Nanobody variants against Kordiimonas RidA

The target is RidA from Kordiimonas, a YjgF/YER057c/UK114 family deaminase that clears reactive enamine intermediates. Its binding site is mostly helical, rich in charged side chains and bordered by loops.

Target sequence: MKQVLKTMCLAGLVAGVPGAAMAESARDRADVIVPERWKNTYENWHFAPAVKIDGRIYLSGAVATPIDGDAVAGYHRVWQRIEEILRASGASLDDIVEMTTFHTDLQAQLPDFMAVKDDYIRAPYPAWTAIGITELATPAGIAEVKVVAHVSDVVPAQ

Starting nanobody: EVQLVESGGGLVKPGGSLRLSCAASGFTFSERNMFWFRQAPGKEREFVSAISLFGRPFYADSVKGRFTISRDNAKNSLYLQMNSLRAEDTAVYYCVTDDLAVDAGPVYWGQGTLVTVSS

Computed backbone of the complex, before any changes:
């Protein structure tokens, strides 16, 4: 009778209660990294600058937009933003292990993109995938840079 | 409300030096990346230099080794030390910043300061 009641109560609430009791997802355990100046973006566009879990840091793609048509300035902006977000996550550019880059005109754009990238990314080099695409969600964008970084569980001092 | 005011432009002979300043107000200067752009007569505006909020400098190839960008967050000021000036450095120089945390946010420009490099 007690065993049947326990089972029926659990079964009667499985759709509502066991799922709720097991609702701690990976994102519930993660550190969602939202620096103060990014809070409006997070709250209104519903994506995080970074999510940190188990020493892995997953950044949202950062879009390179030219300044007055200057692509090189646009590439500096995207790497400066990535560095800002990584430092807020307790990491640095040297902690990037993988990058994926999306380019609106890959063959024409890649030489300048690589030249700027080399100002920020030094040996040993991360894994890299670069592909051409038709458009970005940001219409003025010429490239998007998606990176994953990895750190130990200990936050570096200073 | 973002205001950027450049100063320090003038006439200088080739091989000479100038230091440009940009006074910033209307935003938290220490949280912004800063840029110098220039526009030569009859040409498009072009990137000259950038400095991150962490103080990491970057330069166009045409000015590397001759120009030095710096910032003083206590004074809300951006600087460009220009050495070994050449005739092709003649331009209006602009202080530039962009919007916080937005991929395609507005870009803010100062009024510019004229640098003339002439014999």
């Amino acid at each position: 009778m007690k065993q049947v009641l326990k089972t029926m109560c659990l079964a009667g609430l499985v759709a509502g209660v066991p799922g709720a009791a097991m609702a701690e997802s990976a994102r519930d355990r993660a550190d969602v990294i939202v620096p103060e100046r990014w809070k409006n973006t997070y709250e209104n566009w519903h994506f995080a600058p970074a999510v940190k879990i188990d020493g892995r840091i997953y950044l949202s793609g950062a879009v390179a937009t030219p300044i007055d048509g200057d692509a090189v300035a646009g590439y500096h902006r995207v790497w400066q933003r990535i560095e800002e977000i990584l430092r807020a996550s307790g990491a640095s550019l040297d902690d990037i292990v993988e990058m994926t880059t999306f380019h609106t005109d890959l063959q024409a754009q890649l030489p300048d993109f690589m030249a700027v990238k080399d100002d920020y990314i030094r040996a040993p080099y991360p894994a890299w995938t670069a592909i051409g695409i038709t458009e970005l969600a940001t219409p003025a964008g010429i490239a998007e840079v998606k990176v994953v970084a990895h750190v130990s569980d200990v936050v570096p001092a200073q | 409300e973002v205001q950027l005011v450049e100063s320090g432009g003038g006439l200088v002979k080739p091989g000479g030096s100038l230091r440009l300043s940009c006074a910033a107000s209307g935003f938290t200067f220490s949280e912004r990346n800063m840029f110098w752009f220039r526009q030569a007569p009859g040409k498009e505006r072009e990137f000259v230099s950038a400095i991150s909020l962490f103080g990491r400098p970057f330069y166009a190839d045409s000015v590397k080794g001759r120009f030095t960008i710096s910032r003083d967050n206590a004074k809300n000021s951006l600087y460009l030390q220009m050495n070994s000036l050449r005739a092709e450095d003649t331009a209006v120089y602009y202080c530039v910043t962009d919007d916080l945390a937005v991929d395609a946010g507005p870009v803010y420009w100062g009024q510019g300061t004229l640098v003339t490099v002439s014999s």

Numbering runs sequentially along each chain, without an antibody scheme. All structures and outcomes here are computed, not measured, so real binding may differ.

1. Problem: Is p.Phe58Arg, in CDR2, a gain, a loss or neutral for binding? Solution: A large predicted loss. Binder Phe58 rests against target His76, Asp119 and Tyr120, whereas the arginine variant cannot be placed reliably. This patch may need a nonpolar partner despite its aspartate. The starting design remains the current lead.

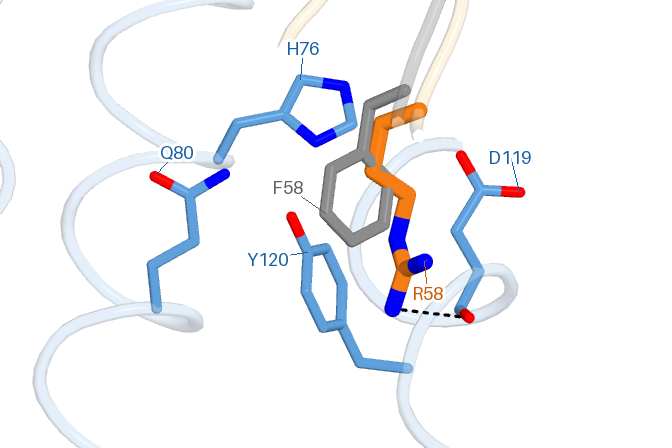
The p.Phe58Arg site, with the old side chain gray, the new one orange, and target His76, Gln80, Asp119 and Tyr120 blue. Each close-up shows one of several predicted models, with close polar atoms joined by dashes; the text counts only contacts that most of the models share.

2. Problem: Is p.Val102Asp, in CDR3, a gain-of-affinity replacement? Solution: Yes, predicted affinity improves. Valine's backbone hydrogen bond to target Arg81 goes, as does packing between binder Arg45 and target Asp68. Aspartate only grazes target Arg77 and Arg81, but its negative charge may suit these neighbours. This becomes the current lead.

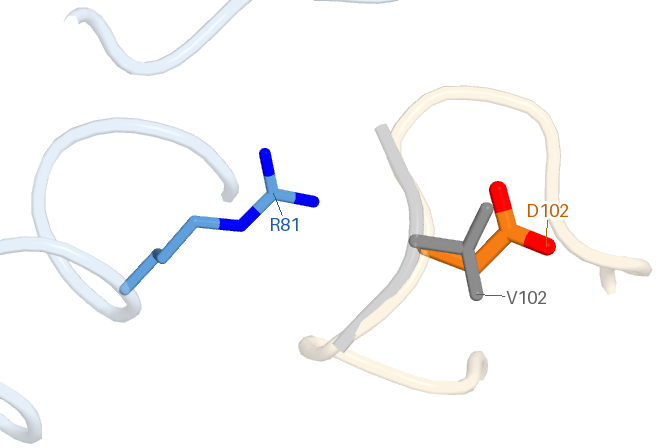
The p.Val102Asp site with target Arg81.

3. Problem: What would you anticipate from p.Leu100Asn, in CDR3? Solution: An improvement in modelled binding. Leucine lies against target Arg37, Trp38 and Arg81. Asparagine gives up that packing, keeps the backbone hydrogen bond to Arg81, and adds bonds to Arg81 and the target's Arg77 backbone. Binder Asp102 and Asp103 also gain hydrogen bonds, suggesting a better seated loop. The replacement is kept.

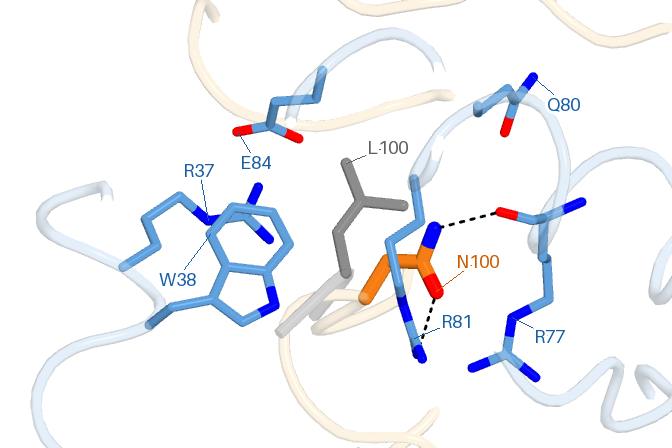
The p.Leu100Asn site with target Arg37, Trp38, Arg77 and Arg81.

4. Problem: Can you tell whether p.Asp102Phe improves affinity? Solution: Predicted affinity drops. Phenylalanine keeps the backbone hydrogen bond to target Arg81 and adds contact with target Thr41, which probably cannot repay the loss of negative charge near the arginines. The current lead keeps Asp102.

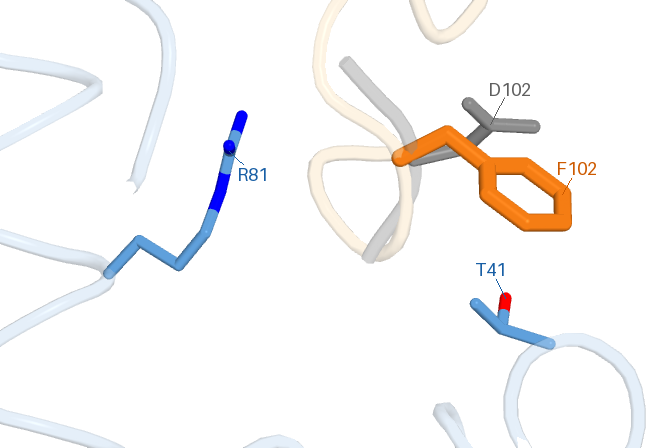
The p.Asp102Phe site with target Thr41 and Arg81.

5. Problem: Is p.Phe58Val a gain, a loss or neutral? Solution: A predicted gain. Valine touches the same target residues as the ring: His76, Asp119 and Tyr120. Binder framework Lys64 gains a salt bridge to Asp119, a possible source of the benefit, although binder Asp102 loses its backbone hydrogen bond. Val58 joins the current lead.

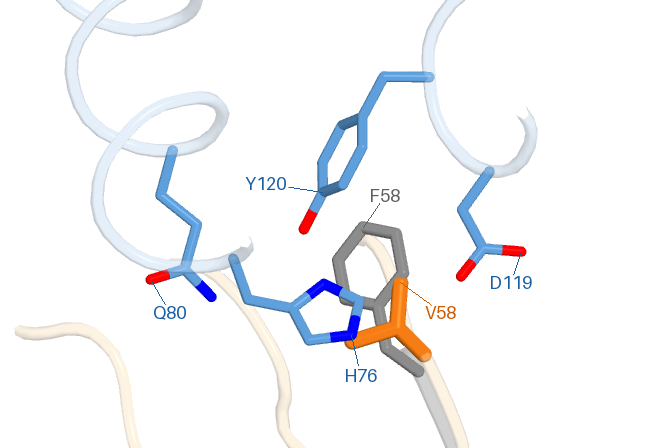
The p.Phe58Val site with target His76, Asp119 and Tyr120.

6. Problem: Is p.Phe54Asn, in CDR2, a gain-of-affinity replacement? Solution: No, it reduces predicted affinity. The ring spans target Glu83, Glu84 and Arg87, while asparagine reaches only Arg87. The carbon stems of these charged residues seem to prefer a nonpolar cover. The binder keeps Phe54.

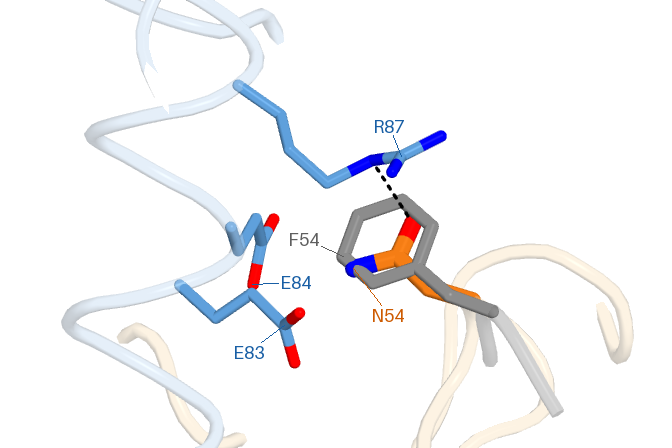
The p.Phe54Asn site with target Glu83, Glu84 and Arg87.

7. Problem: What would you anticipate from p.Asp103Ser, in CDR3? Solution: Essentially no predicted change. Serine retains contact with target Val63 and the backbone hydrogen bond to target Thr65. It loses aspartate's salt bridge to target Arg81 and its contacts with target Thr138, so these appear dispensable. The current lead stands.

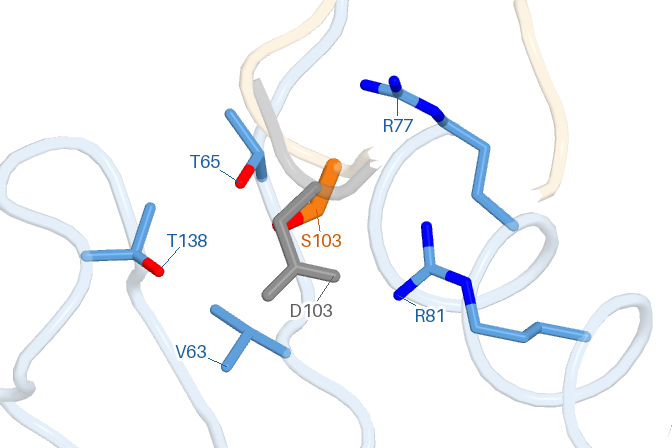
The p.Asp103Ser site with target Val63, Thr65, Arg81 and Thr138.

8. Problem: Can you tell whether p.Val58Ile improves affinity? Solution: Predicted affinity drops sharply. Isoleucine still meets target His76 and Tyr120 but no longer Asp119. Its shape may fit poorly, though the contacts do not explain so large a penalty for one extra carbon. The binder keeps Val58.

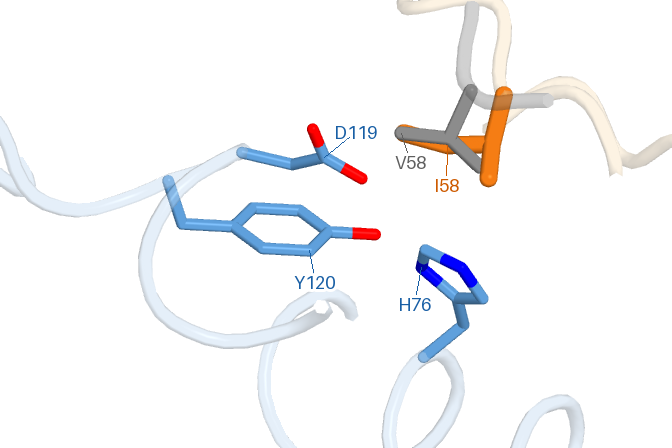
The p.Val58Ile site with target His76, Asp119 and Tyr120.

9. Problem: Is p.Asp103Tyr a gain, a loss or neutral? Solution: Neutral, as modelled. Tyrosine lies along target Ala62, Val63 and Arg81, hydrogen bonding to Arg81 and the Val63 backbone. This may offset losing the salt bridge and the links to target Thr65 and Thr138. The current lead is unchanged.

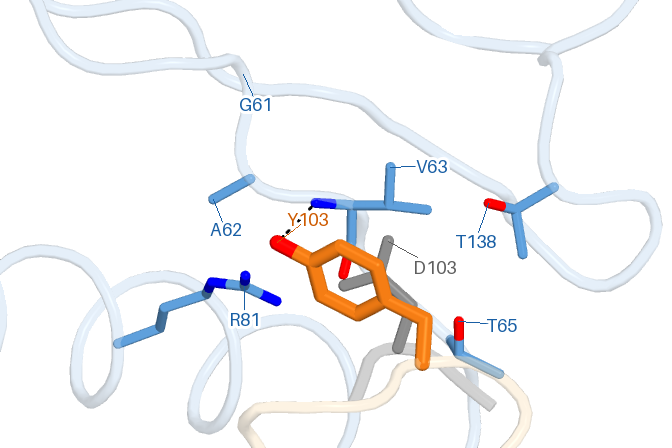
The p.Asp103Tyr site with target Ala62, Val63 and Arg81.

10. Problem: Is p.Phe54Leu a gain-of-affinity replacement? Solution: No, predicted affinity is about the same. Leucine covers target Glu83 and Arg87 but not Glu84. Compared with asparagine's result, this suggests that nonpolar bulk matters more than aromaticity. The binder retains Phe54.

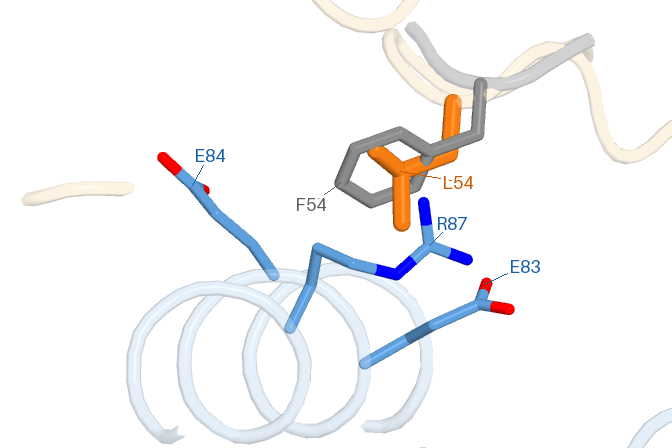
The p.Phe54Leu site with target Glu83, Glu84 and Arg87.

11. Problem: What would you anticipate from p.Ser52Pro, in CDR2? Solution: A steep predicted decline. Serine only brushes target Gln80, yet with proline no dependable bound arrangement emerges. Proline restricts the backbone and removes its amide hydrogen, so it may distort CDR2. The replacement is dropped.

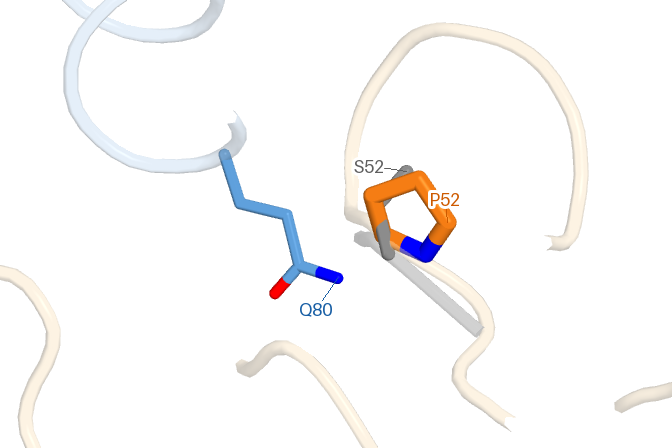
The p.Ser52Pro site with target Gln80.

12. Problem: Can you tell whether p.Asp103Lys improves affinity? Solution: Computed affinity drops. Lysine loses aspartate's contacts with target Val63, Thr65, Arg81 and Thr138, and meets the target's Phe47 instead. Repulsion from Arg81 plausibly pushes it away. The binder keeps Asp103.

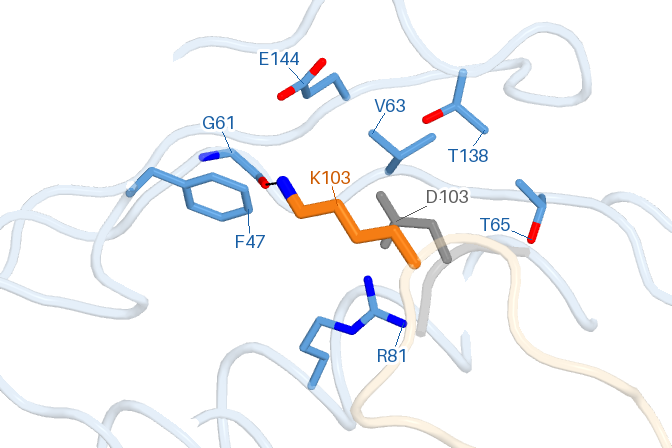
The p.Asp103Lys site with target Phe47, Val63, Thr65, Arg81 and Thr138.

13. Problem: Is p.Asn100Gln a gain, a loss or neutral? Solution: Neutral in the prediction. The longer amide trades a backbone hydrogen bond to target Arg81 for contact with target Arg37. That arginine gains a hydrogen bond with the backbone of binder Glu31 but loses its salt bridge to binder Asp99, so the exchanges may cancel. The current lead stands.

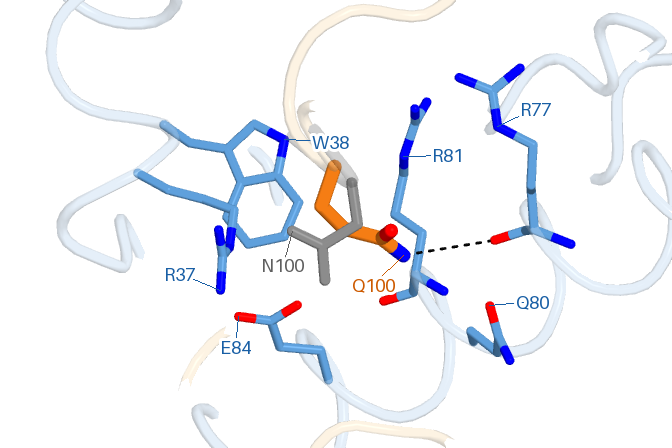
The p.Asn100Gln site with target Arg37 and Arg81.

14. Problem: Is p.Asp103His a gain-of-affinity replacement? Solution: No, expected affinity is essentially unchanged. Histidine touches target Ala62, Val63 and Arg81, keeps the backbone bond to target Thr65, and hydrogen bonds to Arg81 and the Val63 backbone. These contacts apparently substitute for the salt bridge and the links to target Thr138. The binder retains Asp103.

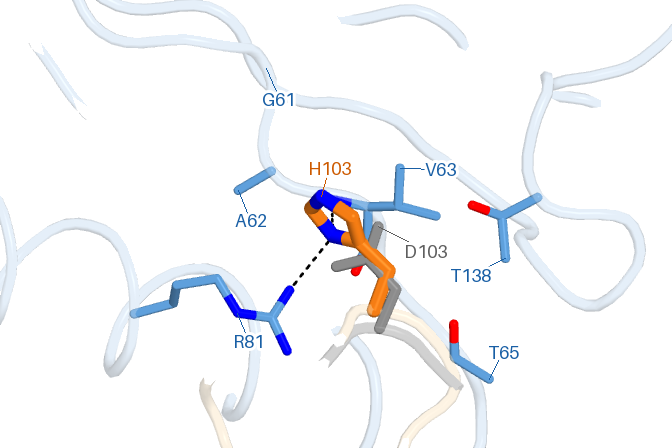
The p.Asp103His site with target Ala62, Val63, Thr65 and Arg81.

15. Problem: What would you anticipate from p.Ala101Val, in CDR3? Solution: Essentially no change in modelled binding. Both side chains sit against target Arg37 and Trp38, so the added bulk finds no new partner. Binder Asp99 swaps its salt bridge to Arg37 for a backbone hydrogen bond. The current lead keeps Ala101.

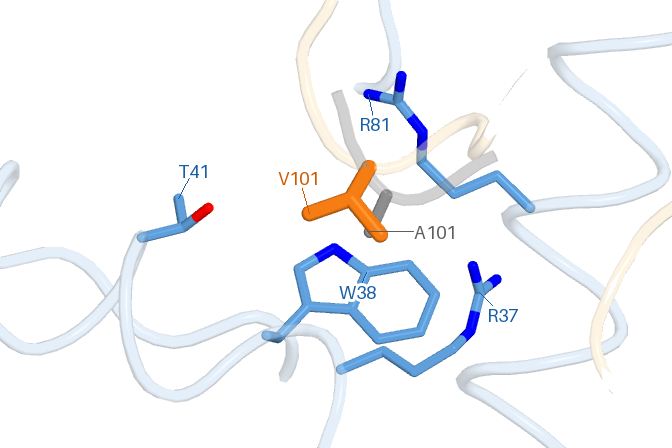
The p.Ala101Val site with target Arg37 and Trp38.

16. Problem: Can you tell whether p.Asn33Asp, in CDR1, improves affinity? Solution: Predicted affinity holds steady. Aspartate still touches target Gln80 but loses the hydrogen bond to it. Both it and binder Asp98 gain salt bridges to target Arg81, while binder Asp103 loses its own, along with contacts to target Val63 and Thr65. The interactions seem merely redistributed, and the current lead stands.

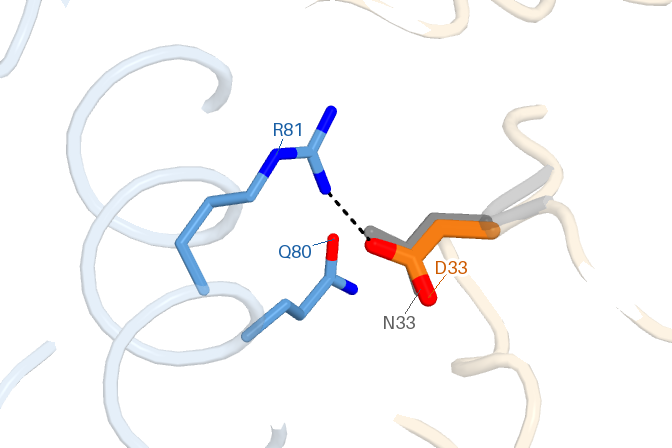
The p.Asn33Asp site with target Gln80 and Arg81.

17. Problem: Is p.Ala50Gln, in CDR2, a gain, a loss or neutral? Solution: A large predicted loss. Alanine scarcely reaches target Gln80, whereas glutamine hydrogen bonds to it and presses on target His76. However, binder Phe47 loses target Val72 and His76, and binder Val58 loses target Asp119. The longer side chain probably crowds out its neighbours. The binder keeps Ala50.

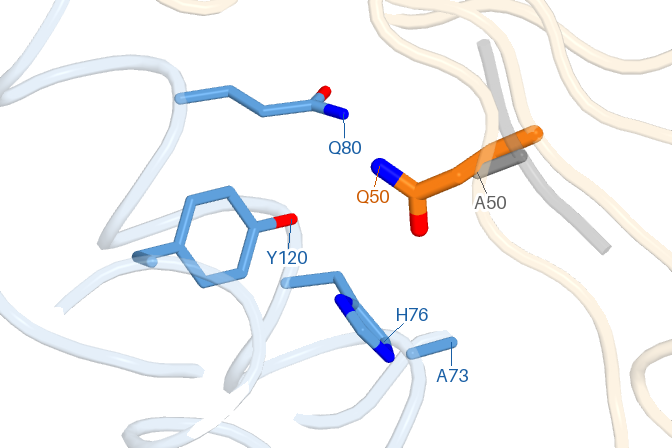
The p.Ala50Gln site with target His76 and Gln80.

18. Problem: Is p.Asn33Thr a gain-of-affinity replacement? Solution: No, it greatly reduces predicted affinity. Threonine keeps a hydrogen bond to target Gln80 but not the packing. Binder Asp99, Asn100 and Trp109 lose contacts with target Arg37, Arg81 and Ile67, respectively. Branching close to the backbone may displace CDR3. The replacement is dropped.

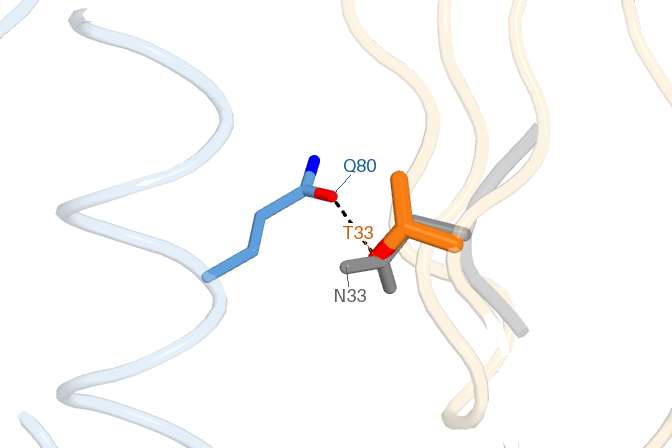
The p.Asn33Thr site with target Gln80.

The best design overall comes from trial 5, carries p.Phe58Val/p.Leu100Asn/p.Val102Asp, and is predicted to bind far better than the start.

Final sequence: EVQLVESGGGLVKPGGSLRLSCAASGFTFSERNMFWFRQAPGKEREFVSAISLFGRPVYADSVKGRFTISRDNAKNSLYLQMNSLRAEDTAVYYCVTDDNADDAGPVYWGQGTLVTVSS

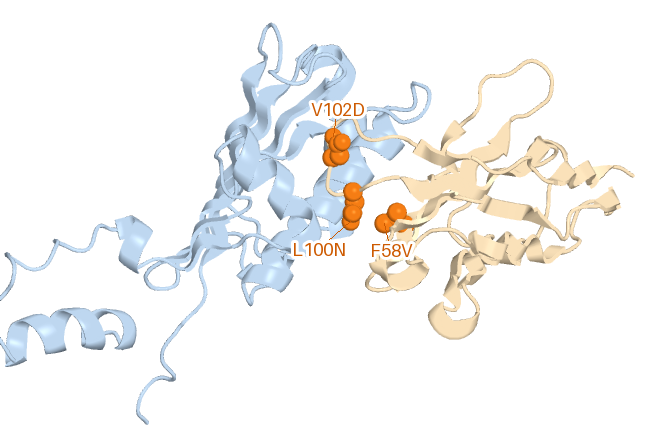
The final complex, with the target pale blue, the binder pale orange and the side chains of p.Phe58Val/p.Leu100Asn/p.Val102Asp as orange spheres.

What does this target want? The predictions favor a binder that covers the target surface from Ile67 to Arg77 with aromatic Phe35, Phe37, Phe47 and Trp109. Salt bridges join binder Arg45, Arg56, Lys64, Asp98 and Asp99 to target Asp68, Glu83, Asp119, Arg77 and Arg37, respectively. No trial varies these binder residues, so their importance is inferred from contacts alone.

Among the binder positions varied, the predictions favor valine at 58, phenylalanine or leucine at 54, an amide at 100, aspartate at 102, and asparagine or aspartate at 33. Position 101 accepts alanine or valine, and 103 accepts aspartate, serine, tyrosine or histidine. They disfavor asparagine at 54, phenylalanine at 102 and lysine at 103, and weigh most heavily against arginine or isoleucine at 58, proline at 52, glutamine at 50 and threonine at 33.